# Shaping a nanobody against a putative transcriptional regulator

A phenylalanine near the tip of a long C-terminal loop marks the site on this target, a putative transcriptional regulator or possibly one domain of it. The site also includes the loop's leucines and isoleucines, parts of nearby helices and several glutamates.

Target sequence: MEKKYLEHIVSLEELKASHYRVLLLLNIDKLTQTDIARKLDIKRQNVNKIFKTLIEYGLIEEVETVGKSKFFKAVDPKKINLNIPGQLKFV

Starting nanobody (VHH): EVQLVESGGGLVQPGRSLTLSCAASGFTVRYNITGWYRQAPGKQRELVAAIYAKSISYADSVKGRFTISRDNAKNSIYLQMNSLRPEDTALYYCAARHVSSTKVYWGQGTQVTVSS

Predicted complex (target, then binder):
Amino acid sequence: MEKKYLEHIVSLEELKASHYRVLLLLNIDKLTQTDIARKLDIKRQNVNKIFKTLIEYGLIEEVETVGKSKFFKAVDPKKINLNIPGQLKFV
Amino acid sequence: EVQLVESGGGLVQPGRSLTLSCAASGFTVRYNITGWYRQAPGKQRELVAAIYAKSISYADSVKGRFTISRDNAKNSIYLQMNSLRPEDTALYYCAARHVSSTKVYWGQGTQVTVSS
């Protein structure tokens, strides 16, 4: 499961170094876009673009709202379903 | 609203080629598992080919003859069918599913008939 997940995310050609850095941080803790911008020293608008891409691939999700702050975390790898209906799983 | 529209089916002689197209709307093919299924009369629907990211899968019966491809700019997937046989005769469906969901979206199908 984790091996297949890692192979999957590295195969995504749209993901660049900054996407992987964000994804790694969100595997460690739940963070806001502002937290990410500060930790990685990147502009908030670039964080927003990275988040949109990661959300589209189903790799991160919003998990909590505290006041106006939205916290995100990496989606549990076990919830990512790479099975093809009617055949063996992707490798 | 999600839609998948297949085209390119027809009647062809054995040994000939066809290209099927599937235009998607309401979602982005890049972010989804997409593929082709077929159903012959009296048989179960079966997977023909699927593509997601860099991964491609084929049914054993079509390996070496069929090629799936994806054009992200046109939001479309294709099936190149070479060396067609009478047993390839079926209604061919385009299908899509996001990795975070169990919901499968289906097109209406395009008929492929291989006969002398």

Every structure and outcome here reflects a computational model's reading of the interface, not a measurement. Each mutant is made from the best design so far, called the baseline, and compared with it. Residues are numbered sequentially along each chain, without an antibody numbering scheme.

## I33S and Y52S

What happens when binder residues I33 in CDR1 and Y52 in CDR2 both become serine?

Prediction: The mutant scores far below the baseline. Both original side chains rest against target L82 and F90, and Y52 also meets H8. With the serines, no reliable pose emerges. Small polar groups probably cover this hydrophobic surface poorly, though neither replacement can be blamed separately.

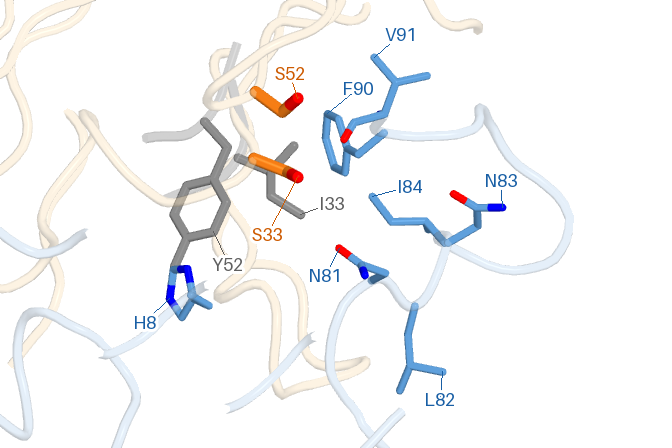
I33S and Y52S, with old side chains in gray, new ones in orange and target residues, including H8, L82 and F90, in blue. Throughout, dashed lines are the polar contacts of just the one model drawn; only those that persist from model to model count as bonds in the text.

## R97I

How does isoleucine fare in place of R97 in the binder's CDR3?

Prediction: Predicted affinity is far lower. R97 hydrogen-bonds to the backbone of target N81 and N83 and lies against N81. Isoleucine's side chain cannot donate hydrogen bonds, which may explain why the mutant cannot be placed with confidence.

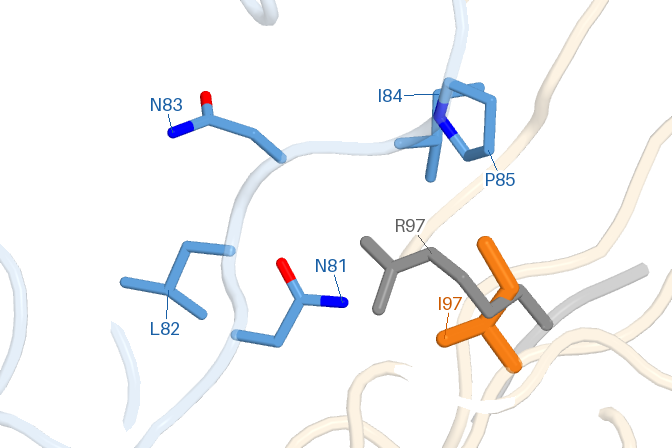
R97I beside the target loop from N81 to P85.

## K54Y

What does tyrosine do in place of K54 in the binder's CDR2?

Prediction: This mutant scores below the baseline. K54 leans on target E13 and forms a salt bridge with it. Tyrosine keeps contact with E13 and adds S11, but carries no charge, so the extra packing seems to be worth less than the ion pair.

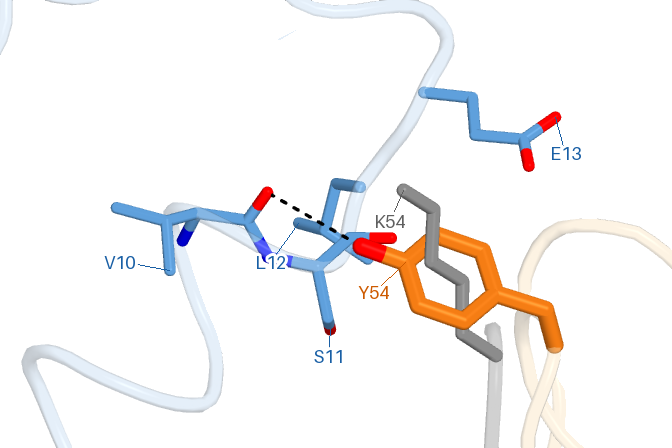
K54Y with target S11, L12 and E13.

## Y31R and K54R

What follows when arginine replaces both Y31 in the binder's CDR1 and K54 in its CDR2?

Prediction: The pair gives lower predicted affinity. In the baseline, Y31 hydrogen-bonds to target E14 and sits against E56 and Y57, while K54 pairs with target E13. Arginines look plausible near these glutamates, but the mutant's pose is uncertain, and the contacts do not reveal which replacement is responsible.

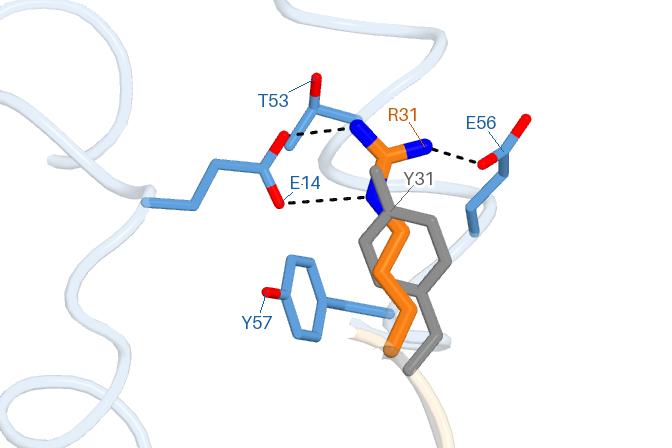
Y31R with target E14, T53, E56 and Y57.

## S55R

How does the binder respond when S55 in CDR2 becomes arginine?

Prediction: It scores above the baseline, and S55R is carried forward. Serine and arginine both touch target F90, and a new contact appears between binder V104 and target P85. The longer side chain may fit this edge of the site better, or the benefit may be indirect.

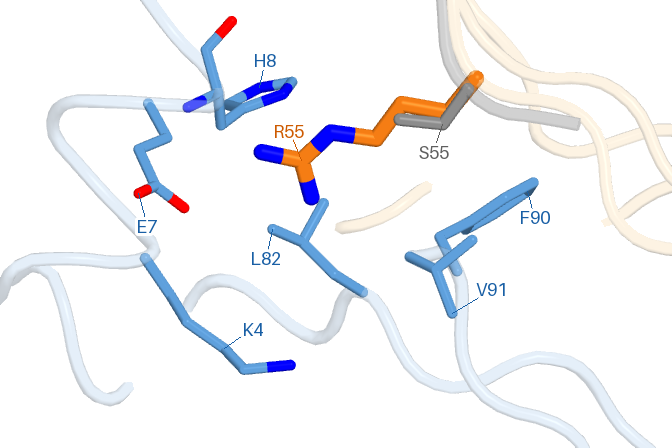
S55R near target E7, H8, L82 and F90.

## Y52P

What is the effect of proline in place of binder Y52?

Prediction: Predicted affinity falls far below that of the new baseline. Y52 nestles against target H8, L82 and F90, whereas the proline mutant has no dependable pose. Proline removes the phenol ring and restricts the backbone, and either change could disturb CDR2.

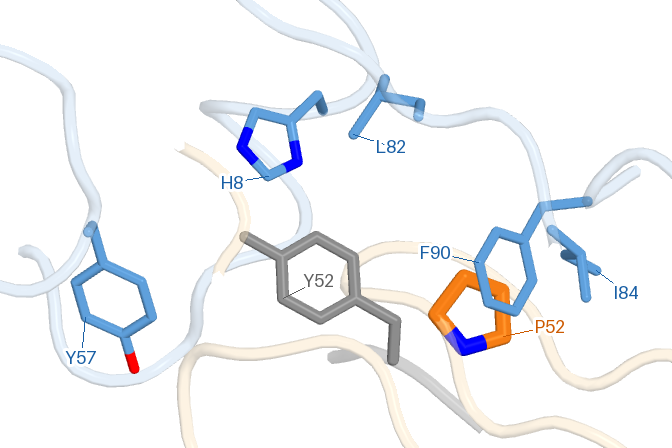
Y52P laid onto the earlier design's pose, with target H8, L82 and F90.

## Y31K

How does lysine compare with tyrosine at binder position 31?

Prediction: Lysine scores far below it. In this baseline Y31 lies against target E56 and Y57, and with lysine the binder's placement becomes uncertain. A positive charge alone apparently does not make up for the ring's flat packing surface, even beside a glutamate.

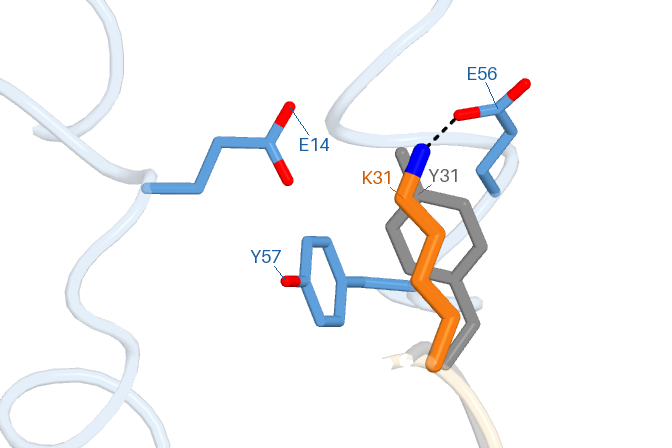
Y31K with target E14, E56 and Y57.

## R30M and R97L

What happens when binder R30 in CDR1 becomes methionine and R97 becomes leucine?

Prediction: The result is much lower predicted affinity. R30 forms a salt bridge with target E14, and R97 bonds to the backbone of target N81 and N83. Neither hydrophobic side chain can supply those interactions, and no convincing pose is found. Given R97I, losing R97 may be enough, so the cost of R30M stays unknown.

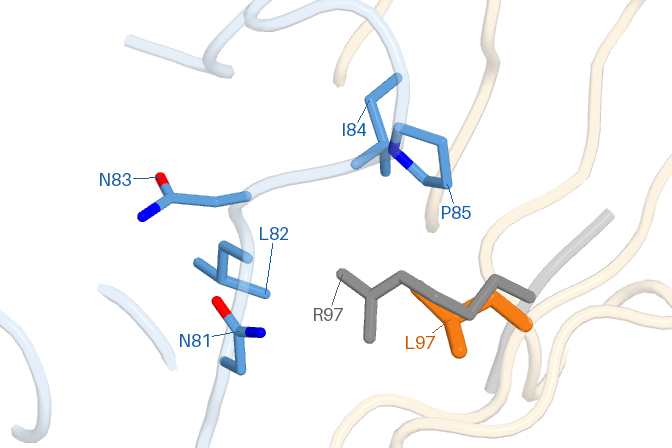
R97L beside target N81, L82 and N83.

## Y52I and V104Y

How does the binder fare with isoleucine at 52 and tyrosine at 104 in CDR3?

Prediction: It scores far below the baseline. Y52 contacts target H8, L82 and F90, and V104 contacts target P85, but the new side chains cannot be located reliably. The drop fits the earlier Y52 replacements, although added bulk at 104 could contribute.

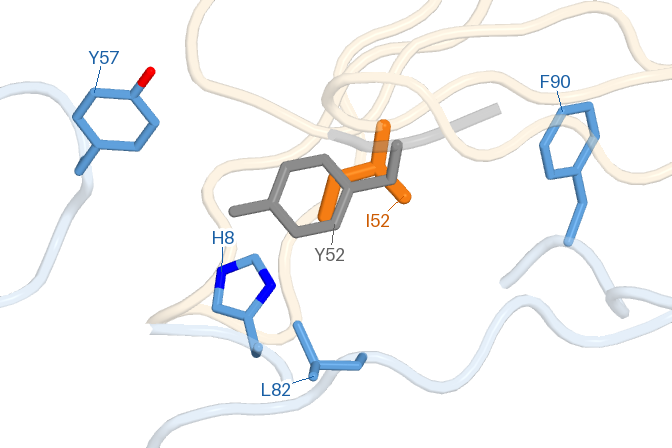
Y52I with target H8, Y57, L82 and F90.

## A59V

What does valine do in place of binder A59, at the end of CDR2?

Prediction: Predicted affinity is about the same, and the baseline keeps alanine. A59 has no consistent contact with the target, and valine only grazes target L88. The position seems too peripheral for two extra methyl groups to matter.

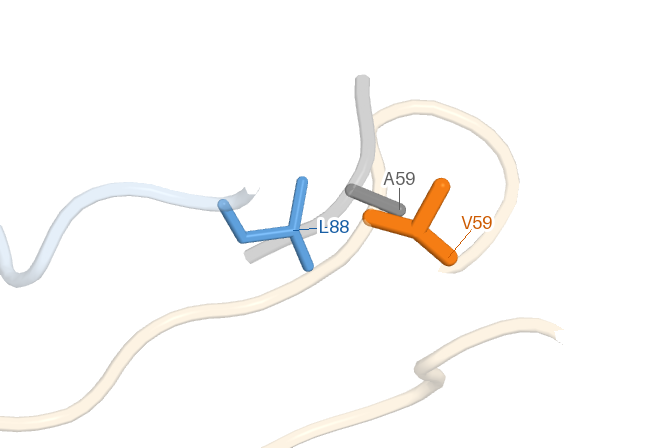
A59V with target L88.

## I33N and R55T

What follows from asparagine at binder position 33 together with threonine at 55?

Prediction: Together they score far below the baseline. I33 packs against target L82 and F90, and R55 also meets F90, while the mutant settles into no trustworthy pose. Short polar side chains may suit this greasy patch poorly, but the two effects cannot be separated.

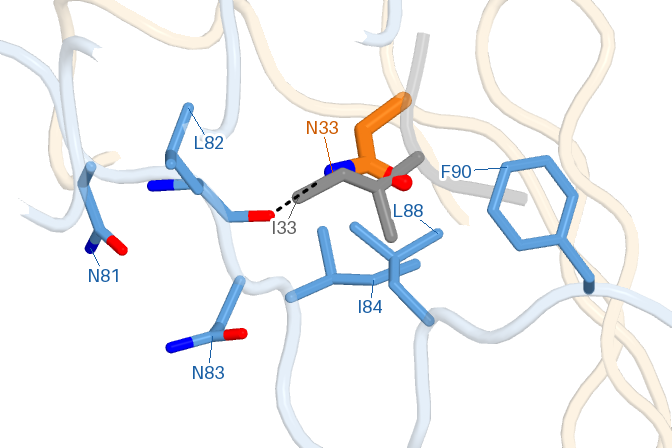
I33N among target L82, I84, L88 and F90.

## S57K and H98Q

How do lysine at 57 in the binder's CDR2 and glutamine at 98 in its CDR3 affect the design?

Prediction: Predicted affinity is higher, and both replacements join S55R in the baseline. S57 only brushes target I84, L88 and K89, whereas K57 hydrogen-bonds to the I84 backbone. H98 bonds to the backbone of target E56, while Q98 reaches the backbones of both I55 and E56 and rests on G58.

The pose also shifts. Binder I33 moves from target L82 and F90 to I84, binder Y37 packs against target L88 instead of P85, and binder T28 gains a hydrogen bond to target E56. The added hydrogen bonds plausibly help, but neither replacement can take the credit alone.

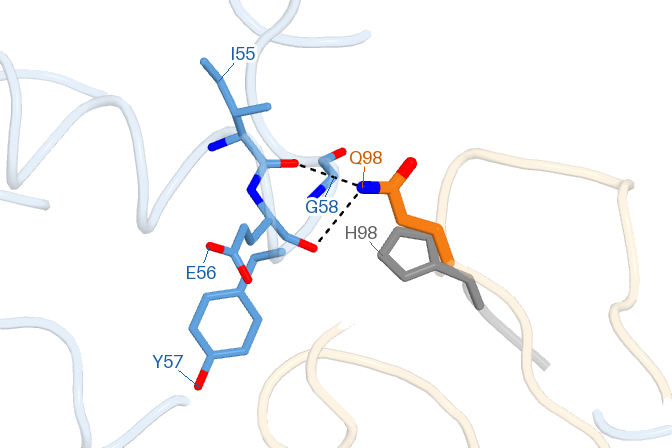
H98Q with target I55, E56, Y57 and G58.

## V99K and S100K

What happens when binder V99 and S100 in CDR3 both become lysine?

Prediction: The mutant lands far below the baseline. V99 sits against target I80 and L82 and pairs backbone to backbone with N81. S100 touches target G58 and hydrogen-bonds to its backbone. The mutant's pose is unresolved, perhaps because long, charged side chains do not fit where these small ones lie.

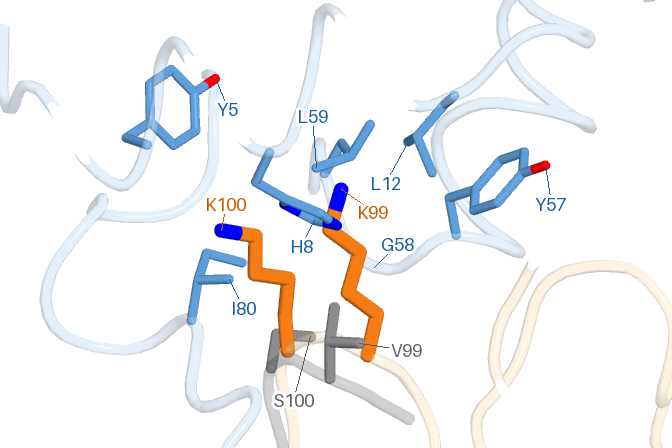
V99K and S100K laid onto the earlier design's pose, with target Y57, G58 and I80.

## Y52F

How does phenylalanine compare with tyrosine at binder position 52?

Prediction: Its predicted affinity is far lower. In the shifted pose, Y52 hydrogen-bonds to target H8 and packs against H8, L12, Y57 and L82. Phenylalanine lacks only the hydroxyl, yet yields no reliable pose, suggesting that the hydroxyl and its bond to H8 are important here.

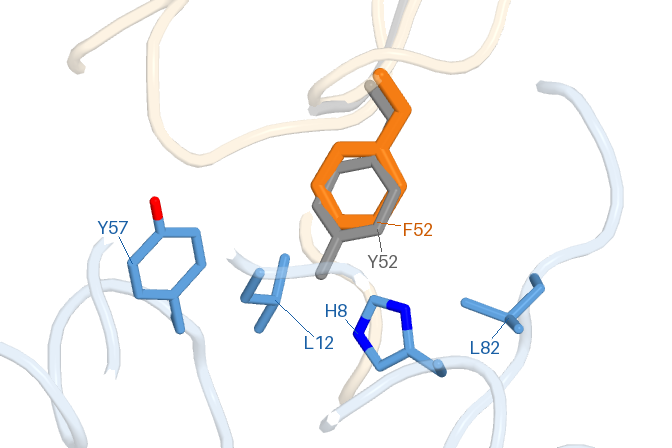
Y52F with target H8, L12, Y57 and L82.

## R55S

What is the effect of returning binder R55 to serine?

Prediction: The reversion scores far below the baseline. R55 now only skims target H8, S11 and L82, and serine makes no lasting contact. Elsewhere, binder I33 and K57 lose their packing and hydrogen bond, respectively, with target I84, and binder W106 leaves target L88. Arginine's own light contacts do not explain so large a drop, so it may support the pose indirectly.

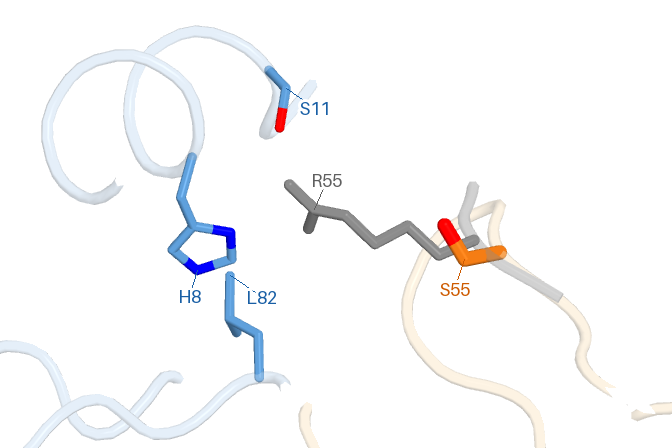
R55S with target H8, S11 and L82.

## Y31R

What does arginine at binder position 31 do on its own in the current baseline?

Prediction: Predicted affinity is far higher, and Y31R is kept. Y31 lies against target T53, E56 and Y57. R31 preserves that packing and adds salt bridges to E14 and E56 and a hydrogen bond to T53, although binder Q98 loses contact with target G58.

Arginine's flat guanidinium group can pack somewhat like a ring while engaging several partners, which may distinguish it from lysine. The earlier mutant containing Y31R also carried K54R and lacked S55R, S57K and H98Q, so either its partner or its background could explain why it scores lower.

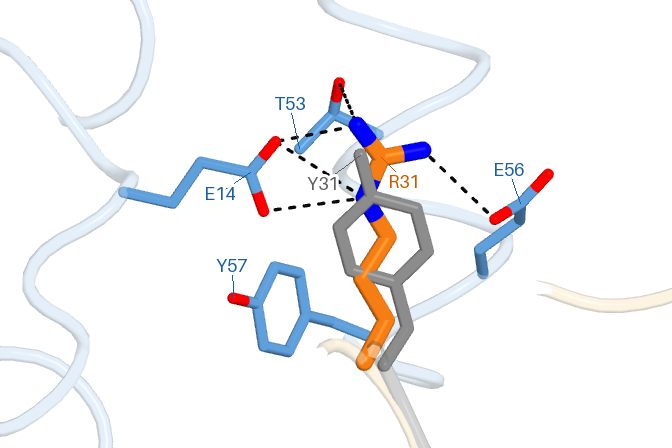
Y31R among target E14, T53, E56 and Y57.

## The resulting design

The best design carries Y31R, S55R, S57K and H98Q. It scores far above the starting nanobody, and its interface is predicted with confidence.

Final sequence: EVQLVESGGGLVQPGRSLTLSCAASGFTVRRNITGWYRQAPGKQRELVAAIYAKRIKYADSVKGRFTISRDNAKNSIYLQMNSLRPEDTALYYCAARQVSSTKVYWGQGTQVTVSS

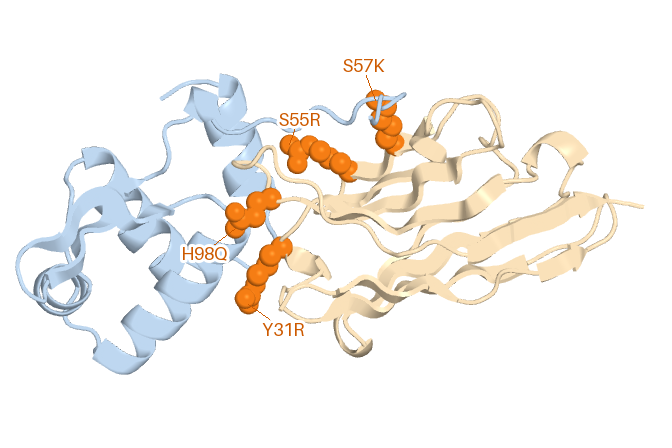
The whole final complex, with the target in pale blue, the binder in pale orange and the side chains that differ from the start as orange spheres.

## What this target wants from a binder

The predictions favor positive side chains matched to the target's glutamates: binder R30 with E14, R31 with both E14 and E56, and K54 with E13. Shape and context appear to count as well as charge, since lysine at 31 and the Y31R and K54R pair both score below their baselines.

They also favor hydrogen-bond donors facing the target's backbone. Binder R97 serves N81 and N83, K57 serves I84, Q98 serves I55 and E56, and S100 serves G58. The evidence for K57 and Q98 comes only from the pair.

Against the target's hydrophobic residues, the favored binder keeps compact nonpolar side chains, with I33 on target I84 and V99 on target I80 and L82. Position 52 calls for tyrosine, whose ring meets target L12 and L82 while it hydrogen-bonds to H8. Position 55 prefers arginine despite little direct contact.

The predictions argue against replacing Y52, even with phenylalanine, against hydrophobic side chains at 97, and against giving up the charge at 54 or the arginine at 55. Less certainly, because they appear only in double mutants, polar residues at 33 and lysines at 99 and 100 are also best avoided.